The target is a thymidylate kinase from Gemmataceae, an enzyme that phosphorylates thymidine monophosphate. The binder is a 119-residue nanobody.

Target sequence: MFFSLDGLDGTGKSTQCRLLVDWLNATGYPATGCIDPGGTELGAKIRSLLLDNRQQMHVRTEALLFMASRAELVETVIRPALEAGRIVISDRYLLANVVYQGHAGDLDPDALWSIGSFSTHGMNPDHIFLLDLPSDQAHQRLVRPHDRMEAKGSTFRERVRQGFLREASRRPDQITIVDASAEIDVVFANLQQLIRPFLER

Starting nanobody: EVQLVESGGGLVQPGGSLRLSCAASGFDIGYYFMSWVRQAPGKGLEWVSYISRGGITINYADSVKGRFTISRDNSKNTLYLQMNSLRAEDTASYYCAREGSQLSDEIVWGQGTLVTVSS

Backbone model:
């Protein structure tokens, strides 16, 4: 079984991924966590290119670099783990590519889904958990201590959040929205409840 | 070494125009989503405008729609805000900002430039 967690930064995705992997292993379900991009040796080099402020690249090149990292992650980490009977929990996957480079960016979301399906050889999560928190709350956790913002118009972060919510509404049987405003332990308990039915498969 | 420097503010009469510039150094603005944000005296920050790295996606606050135009020149590493039909309520310190990305939450702020609209 393959799950992914997604959402804005500041929603607790990486923490919840770690908690879920630890819980599954502790309760007799072998599990592996991974991160997208950068979950392989090649992916780490690709991640470095994406982070390099001096590297100019076109918007399509950026999107394809994310997909190249993901293609390697699928074939060298995710697929082998699934074939060995392990559960995989990914910290982001193709949905983030569609949202950040499509809905919040300049590219067509449907084209990104199509290219992404090719890039992953049709490897999809059995379910996606979207951690949702109003962007101003997530942003407050990441802002410098003396700077605080009261947004009255659209921002990049709000466009990202709306992009995630739009994809969730298009795919309600594949994407569950999880309220990330609660404490970490409450969010974790909710995720456990959502995963338990899949463990009977 | 990453820096944003705004210029072009000043005193202007209602109905007048100003063009703000934001010169970036230490990074390429063509790689980032960029914003203008303002703070009126005694009030909180207000997002004014946003431009995507490809320049295709542009958004404006309702309060400035039709009067303000965001643009940039990647070859000069400079962001612009053309402000037309200025009103007293546009009086504020104006900041340019480099927005976060998928891999980084950091927002980089300029020091601001003051725009005063009065008779």
């Amino acid at each position: 079984m393959f799950f992914s967690l997604d959402g804005l930064d500041g929603t607790g995705k990486s923490t919840q991924c770690r908690l879920l992997v630890d819980w599954l292993n502790a309760t007799g379900y072998p599990a592996t966590g991974c991160i997208d991009p950068g979950g392989t040796e090649l992916g780490a080099k690709i991640r470095s290119l994406l982070l390099d402020n001096r590297q100019q690249m076109h918007v399509r090149t950026e999107a394809l670099l994310f997909m190249a990292s993901r293609a390697e992650l699928v074939e060298t980490v995710i697929r082998p783990a699934l074939e060995a009977g392990r559960i995989v929990i990914s910290d982001r996957y193709l949905l983030a590519n569609v949202v950040y480079q499509g809905h919040a960016g300049d590219l067509d979301p449907d084209a990104l889904w199509s290219i992404g399906s090719f890039s992953t050889h049709g490897m999809n999560p059995d379910h996606i958990f979207l951690l949702d928190l109003p962007s101003d709350q997530a942003h407050q956790r990441l802002v410098r201590p003396h700077d605080r913002m009261e947004a009255k118009g659209s921002t990049f972060r709000e466009r990202v959040r709306q992009g995630f919510l739009r994809e969730a509404s298009r795919r309600p049987d594949q994407i569950t929205i999880v309220d990330a405003s609660a404490e970490i332990d409450v969010v974790f308990a909710n995720l456990q409840q959502l995963i338990r039915p899949f463990l009977e498969r | 070494e990453v820096q944003l420097v705004e210029s072009g503010g000043g005193l202007v009469q209602p109905g007048g125009s100003l063009r703000l510039s934001c010169a970036a150094s230490g990074f390429d603005i063509g790689y980032y989503f960029m914003s203008w944000v303002r703070q009126a005296p005694g009030k909180g920050l207000e997002w004014v405008s946003y431009i995507s790295r490809g320049g295709i996606t542009i958004n404006y606050a309702d309060s400035v729609k039709g009067r303000f135009t965001i643009s940039r020149d990647n070859s000069k590493n400079t962001l612009y805000l053309q402000m037309n039909s200025l009103r007293a309520e546009d009086t504020a310190s104006y900041y340019c900002a480099r927005e976060g990305s998928q891999l980084s939450d950091e927002i980089v702020w300029g020091q601001g430039t003051l725009v005063t609209v009065s008779s």

The target site spans helices and loops. It includes hydrophobic residues (L50, L51, V59, F66, F156), acids (D9, E62, D106) and bases (R47, R92, R159). Numbering runs sequentially along each chain, with no antibody scheme.

Every structure and outcome here is predicted, and no binding was measured. Mutations are always in the nanobody, and each variant is made from and compared with the reference, the best design up to that point.

## Variant 1: position 57

Q: What does T57R do in CDR2?

A: Predicted affinity is about the same. Threonine hydrogen-bonds to target D106 through both backbone and side chain. Arginine instead bonds to the backbone of target G102, H103 and G105, apparently an even trade. The starting design remains the reference.

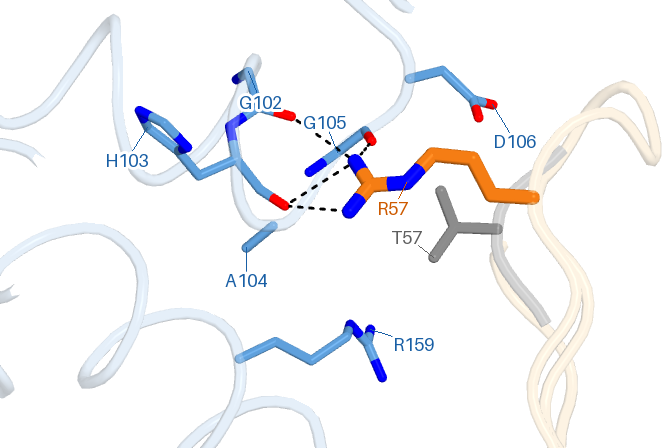
T57R near target G102, H103, G105 and D106, with the old side chain gray, the new one orange and target residues blue. Throughout, dashed lines are the polar contacts of just the one model drawn; the discussion ignores those that don't recur across predictions.

## Variant 2: position 54

Q: How does G54L, also in CDR2, fare?

A: It comes out ahead in the prediction. Leucine keeps glycine's backbone hydrogen bond to target D106 and adds packing against target V59 and D106. The added nonpolar contact plausibly outweighs a hydrogen bond that binder T57 loses to that aspartate. G54L is carried forward.

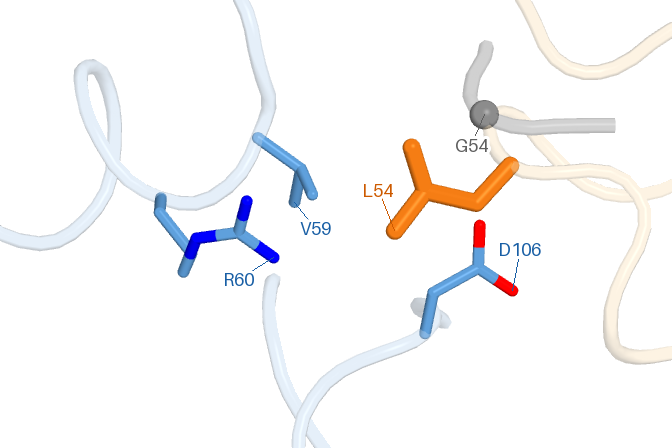
G54L beside target V59, R60 and D106.

## Variant 3: positions 33 and 98

Q: What follows from F33M/R98Q, in CDR1 and CDR3?

A: The prediction hardly moves. Phenylalanine lies against target A104, G105 and F156, while methionine retains only F156. Neither residue at binder position 98 holds a steady target contact. The aromatic ring seems dispensable in this pairing, but neither mutation is kept.

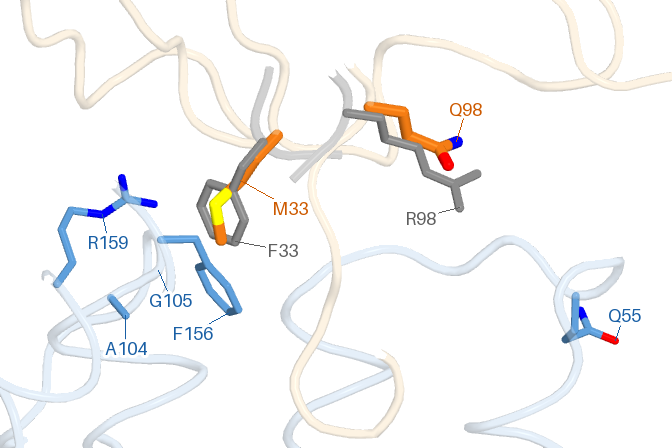
F33M/R98Q with target A104, G105 and F156.

## Variant 4: positions 32 and 52

Q: What about Y32S/S52D, in CDR1 and CDR2?

A: The modelled interaction gets weaker. Binder S52 hydrogen-bonds to target D106, and aspartate replaces that bond with two negative charges close together. Binder Y32 only grazes target Q56, so repulsion is the likelier cause, though the pair does not isolate it. Both are dropped.

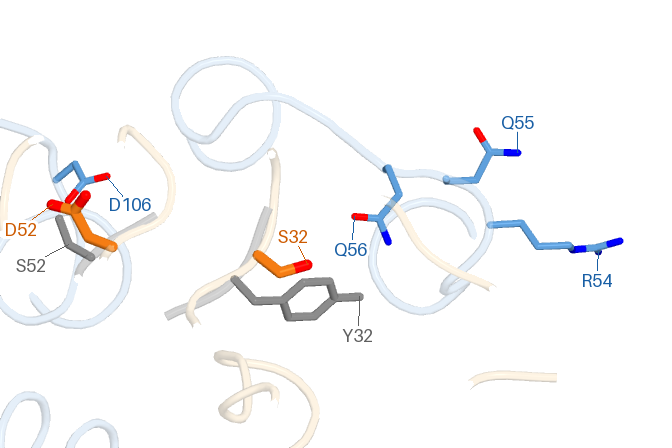
Y32S/S52D with target Q56 and D106.

## Variant 5: positions 50 and 53

Q: How does CDR2 respond to Y50E/R53Y?

A: The result is a predicted loss. Glutamate turns tyrosine's packing on target R159 into a salt bridge. However, replacing binder R53 removes a salt bridge to target E62 and hydrogen bonds to target M57 and D106, leaving packing on target V59 and G105. That network may be worth more than the new charge pair. The reference stands.

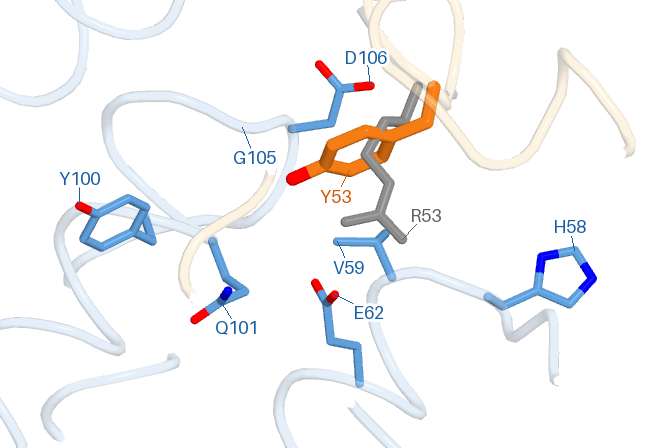
The R53Y mutation near target V59, E62, G105 and D106.

## Variant 6: positions 54 and 105

Q: What happens with L54G/D105S, in CDR2 and CDR3?

A: Predicted affinity stays about level. Restoring glycine gives up the packing on target V59 and D106, while serine loses aspartate's salt bridge to target R157. Since leucine helped earlier, D105S may be compensating, perhaps by removing an acid near target D9. The reference is unchanged.

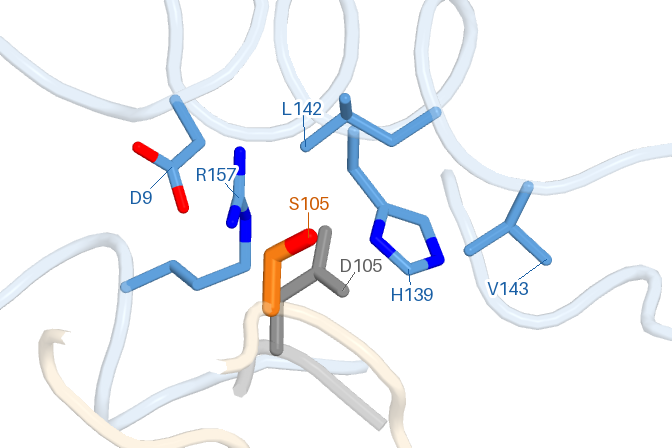
The D105S mutation near target D9 and R157.

## Variant 7: position 104

Q: Does S104N in CDR3 make a difference?

A: The prediction shows essentially none. Serine has no lasting contact with the target, and the longer asparagine only brushes target N53, probably too lightly to matter. Serine stays.

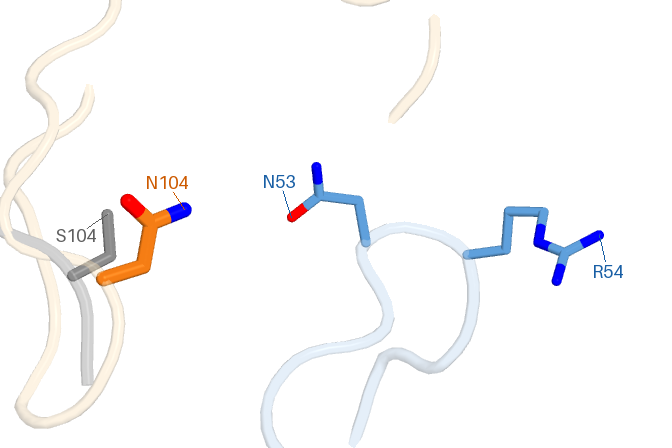
S104N near target N53 and R54.

## Variant 8: positions 33 and 101

Q: Where does F33S/S101T, in CDR1 and CDR3, lead?

A: It gives a predicted gain that the contacts do not readily explain. Serine gives up most of phenylalanine's contact with target A104, G105 and F156, and threonine, like the serine it replaces, only skims target F156. Elsewhere, binder T57 gains packing on target R159, and binder R53 loses its bond to target M57. Both mutations enter the reference, with the credit unresolved.

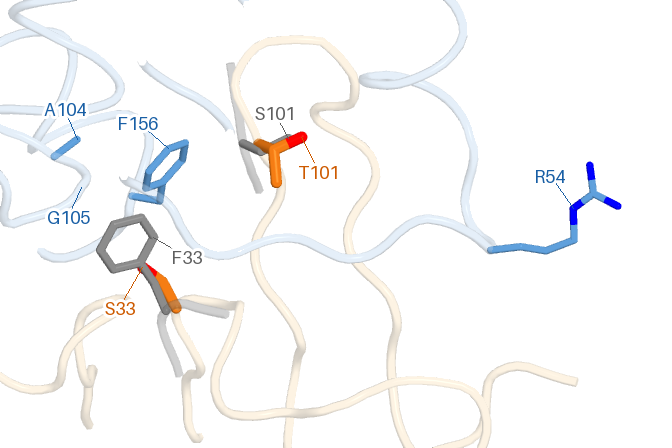
F33S/S101T with target A104, G105 and F156.

## Variant 9: position 50

Q: What is the effect of Y50I in CDR2?

A: The modelled interaction is about as strong as before. Isoleucine rests against the same target residues as tyrosine: T155, F156 and R159. This suggests that nonpolar bulk is enough here, without a ring or hydroxyl. Tyrosine is retained.

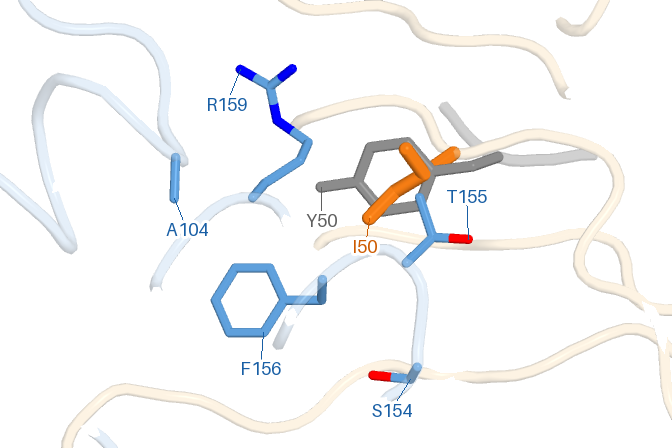
Y50I against target T155, F156 and R159.

## Variant 10: position 102

Q: How does Q102L in CDR3 compare?

A: Predicted affinity is lower. Glutamine sits against target F66 and Y100 and hydrogen-bonds to target Q101. Leucine keeps the packing and adds contact with target A96 and a backbone bond to target R92, but loses the Q101 bond. Despite its aromatic walls, this pocket seems to favor a polar tip, so glutamine stays.

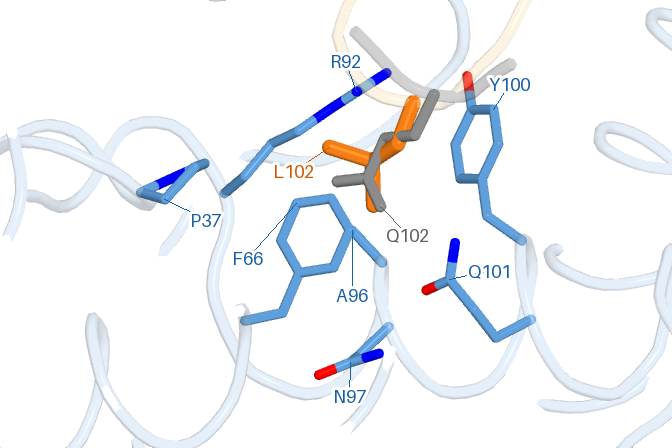
Q102L among target F66, R92, A96, Y100 and Q101.

## Variant 11: position 54

Q: What does L54F do in CDR2?

A: It falls behind in the prediction. Both side chains pack against target H58 and V59, but phenylalanine loses the packing and backbone hydrogen bond to target D106. The ring may be too bulky to let the loop settle against that aspartate. Leucine remains.

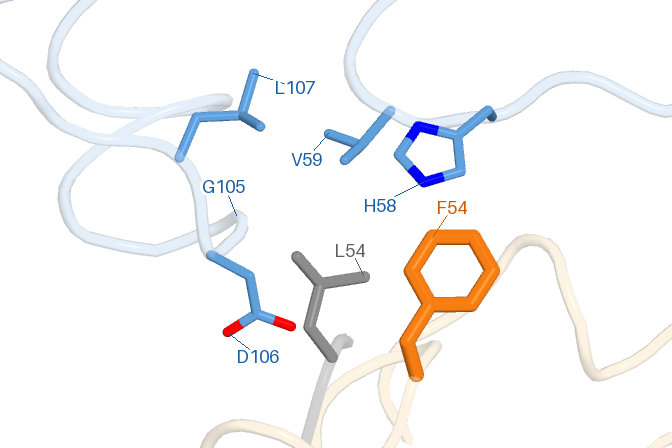
L54F beside target H58, V59 and D106.

## Variant 12: positions 52 and 56

Q: What comes of S52D/I56V in CDR2?

A: The predicted loss is large, and the variant cannot be placed reliably on the target. In the reference, binder S52 hydrogen-bonds to target D106 and binder I56 leans on it. Both variants carrying S52D do worse, which points to charge repulsion, although the shorter valine may contribute. The pair is discarded.

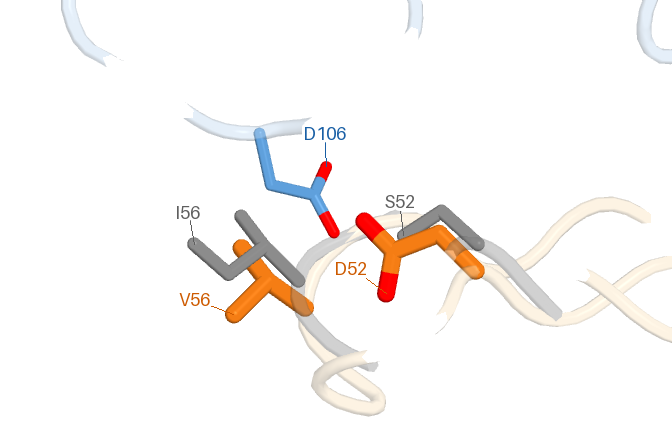
S52D/I56V near target D106, with the variant laid onto the earlier design's pose.

## Variant 13: position 57

Q: How does T57D in CDR2 turn out?

A: It is roughly a tie in the prediction. Threonine's packing on target R159 becomes a salt bridge, whose benefit may be offset by the cost of taking water off the charges. Since arginine also changed little, this position appears tolerant of either charge. Threonine is kept.

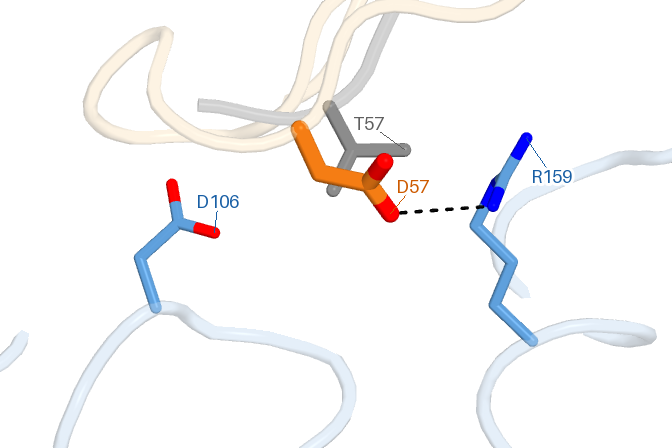
T57D near target D106 and R159.

## Variant 14: positions 100 and 103

Q: What does G100V/L103V do to CDR3?

A: It weakens the modelled interaction. Binder L103 fills a pocket lined by target P37, R47, L50, L51 and F66, and the shorter valine reaches only the two leucines. At binder position 100, valine packs against target F156 and R157, where glycine had only slight contact with F156. An underfilled pocket is a plausible cause, though losing glycine's flexibility could also matter. Neither is adopted.

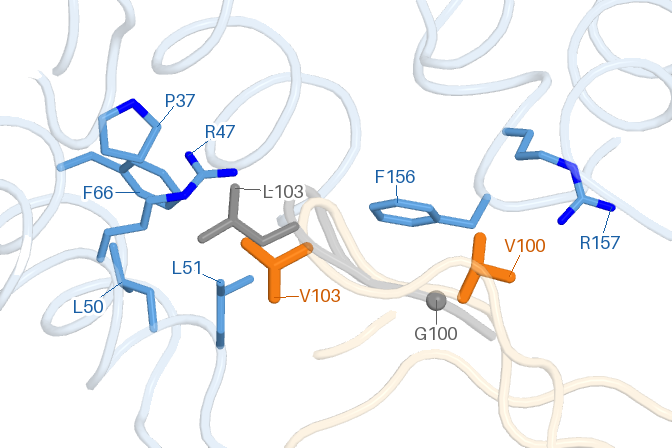
G100V/L103V with target P37, R47, L50, L51, F66, F156 and R157.

## Variant 15: position 59

Q: What happens with N59K in CDR2?

A: Predicted affinity is little changed. Asparagine hydrogen-bonds to target R159, whereas lysine, sharing arginine's positive charge, scarcely reaches it. That bond seems to contribute little, and the reference carries on.

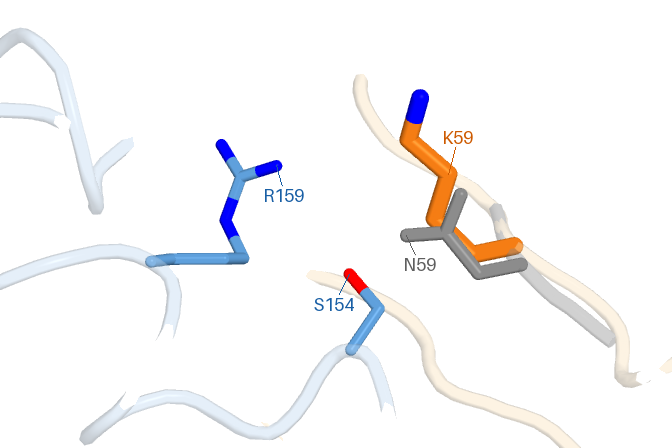
N59K near target S154 and R159.

## Variant 16: position 105

Q: How does D105P in CDR3 fare?

A: Predicted affinity is higher. Aspartate forms a salt bridge with target R157 but also lies close to the negative target D9. Proline touches both only lightly. Relieving the repulsion may outweigh losing the bridge, consistent with the earlier serine variant, and proline may also stiffen the loop. D105P joins the reference.

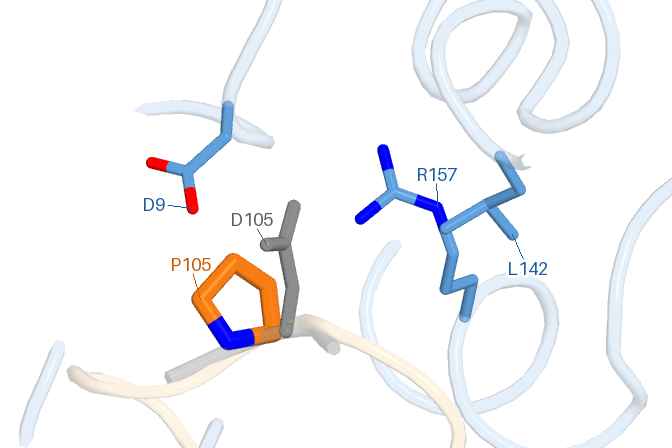
D105P near target D9, L142 and R157.

## Variant 17: position 56

Q: What does I56K bring to CDR2?

A: There is no clear predicted change. Lysine keeps isoleucine's packing on target D106 and adds hydrogen bonds involving the backbone, but forms no salt bridge. With that aspartate already well engaged, further bonds may add little. Isoleucine stays.

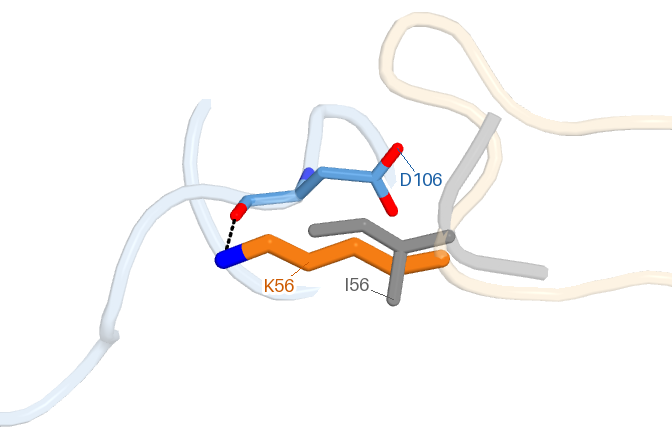
I56K beside target D106.

## Variant 18: positions 27 and 28

Q: What is the result of F27L/D28G in CDR1?

A: The modelled interaction gets stronger. Binder D28's backbone bond to target Q56 gives way to a backbone-to-backbone bond between glycine and target N53. Light contact at binder position 27 shifts the same way, and binder S33 gains packing on target F156. Glycine may let the loop reseat, but the two mutations cannot be separated. Both are kept.

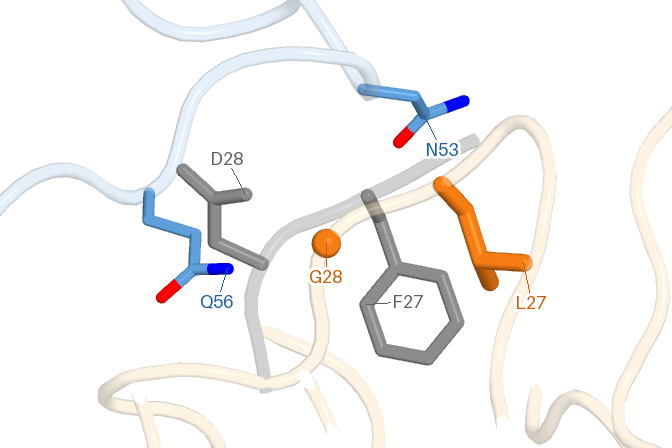
F27L/D28G near target N53 and Q56, with the old binder laid onto the new pose.

## The best design

Variant 18 is the best overall, carrying F27L/D28G/F33S/G54L/S101T/D105P. It comes out far ahead of the start in the prediction, and its interface is modelled with confidence.

Final nanobody: EVQLVESGGGLVQPGGSLRLSCAASGLGIGYYSMSWVRQAPGKGLEWVSYISRLGITINYADSVKGRFTISRDNSKNTLYLQMNSLRAEDTASYYCAREGTQLSPEIVWGQGTLVTVSS

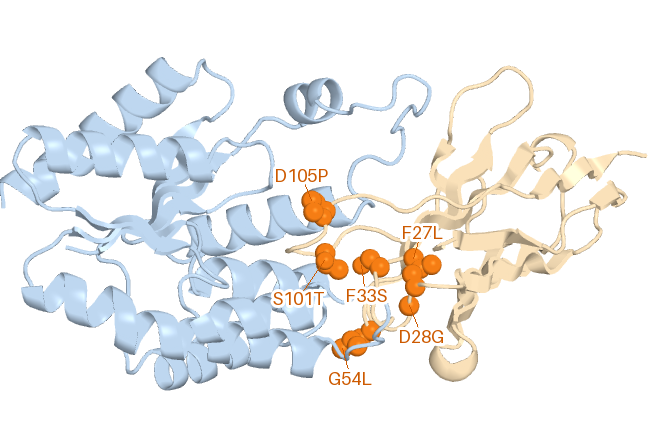
The whole final complex, with the target pale blue, the binder pale orange and side chains that differ from the start as orange spheres.

## What this target wants

The predictions favor an interface carried by CDR2 and CDR3. In CDR2, they favor a small hydrogen-bond donor at binder position 52 for target D106, arginine at 53 for target E62, and leucine at 54 against target H58 and V59. Binder position 50 accepts aromatic or aliphatic bulk against target F156, while 56, 57 and 59 show some tolerance.

In CDR3, they favor a polar glutamine at binder position 102 for target Q101, a full-length leucine at 103 for the pocket around target L50, L51 and F66, and an uncharged proline at 105 beside target D9. In CDR1, the favored design has a glycine at 28 that bonds to the backbone of target N53 and a small residue at 33, though each arrived with a second mutation.

The predictions argue against phenylalanine at binder position 54 and leucine at 102. On the evidence of paired mutations, they also disfavor an acid at 52, replacing the arginine at 53 and shortening the leucine at 103. Adding a salt bridge to target R159 brings no predicted gain in either variant that forms one.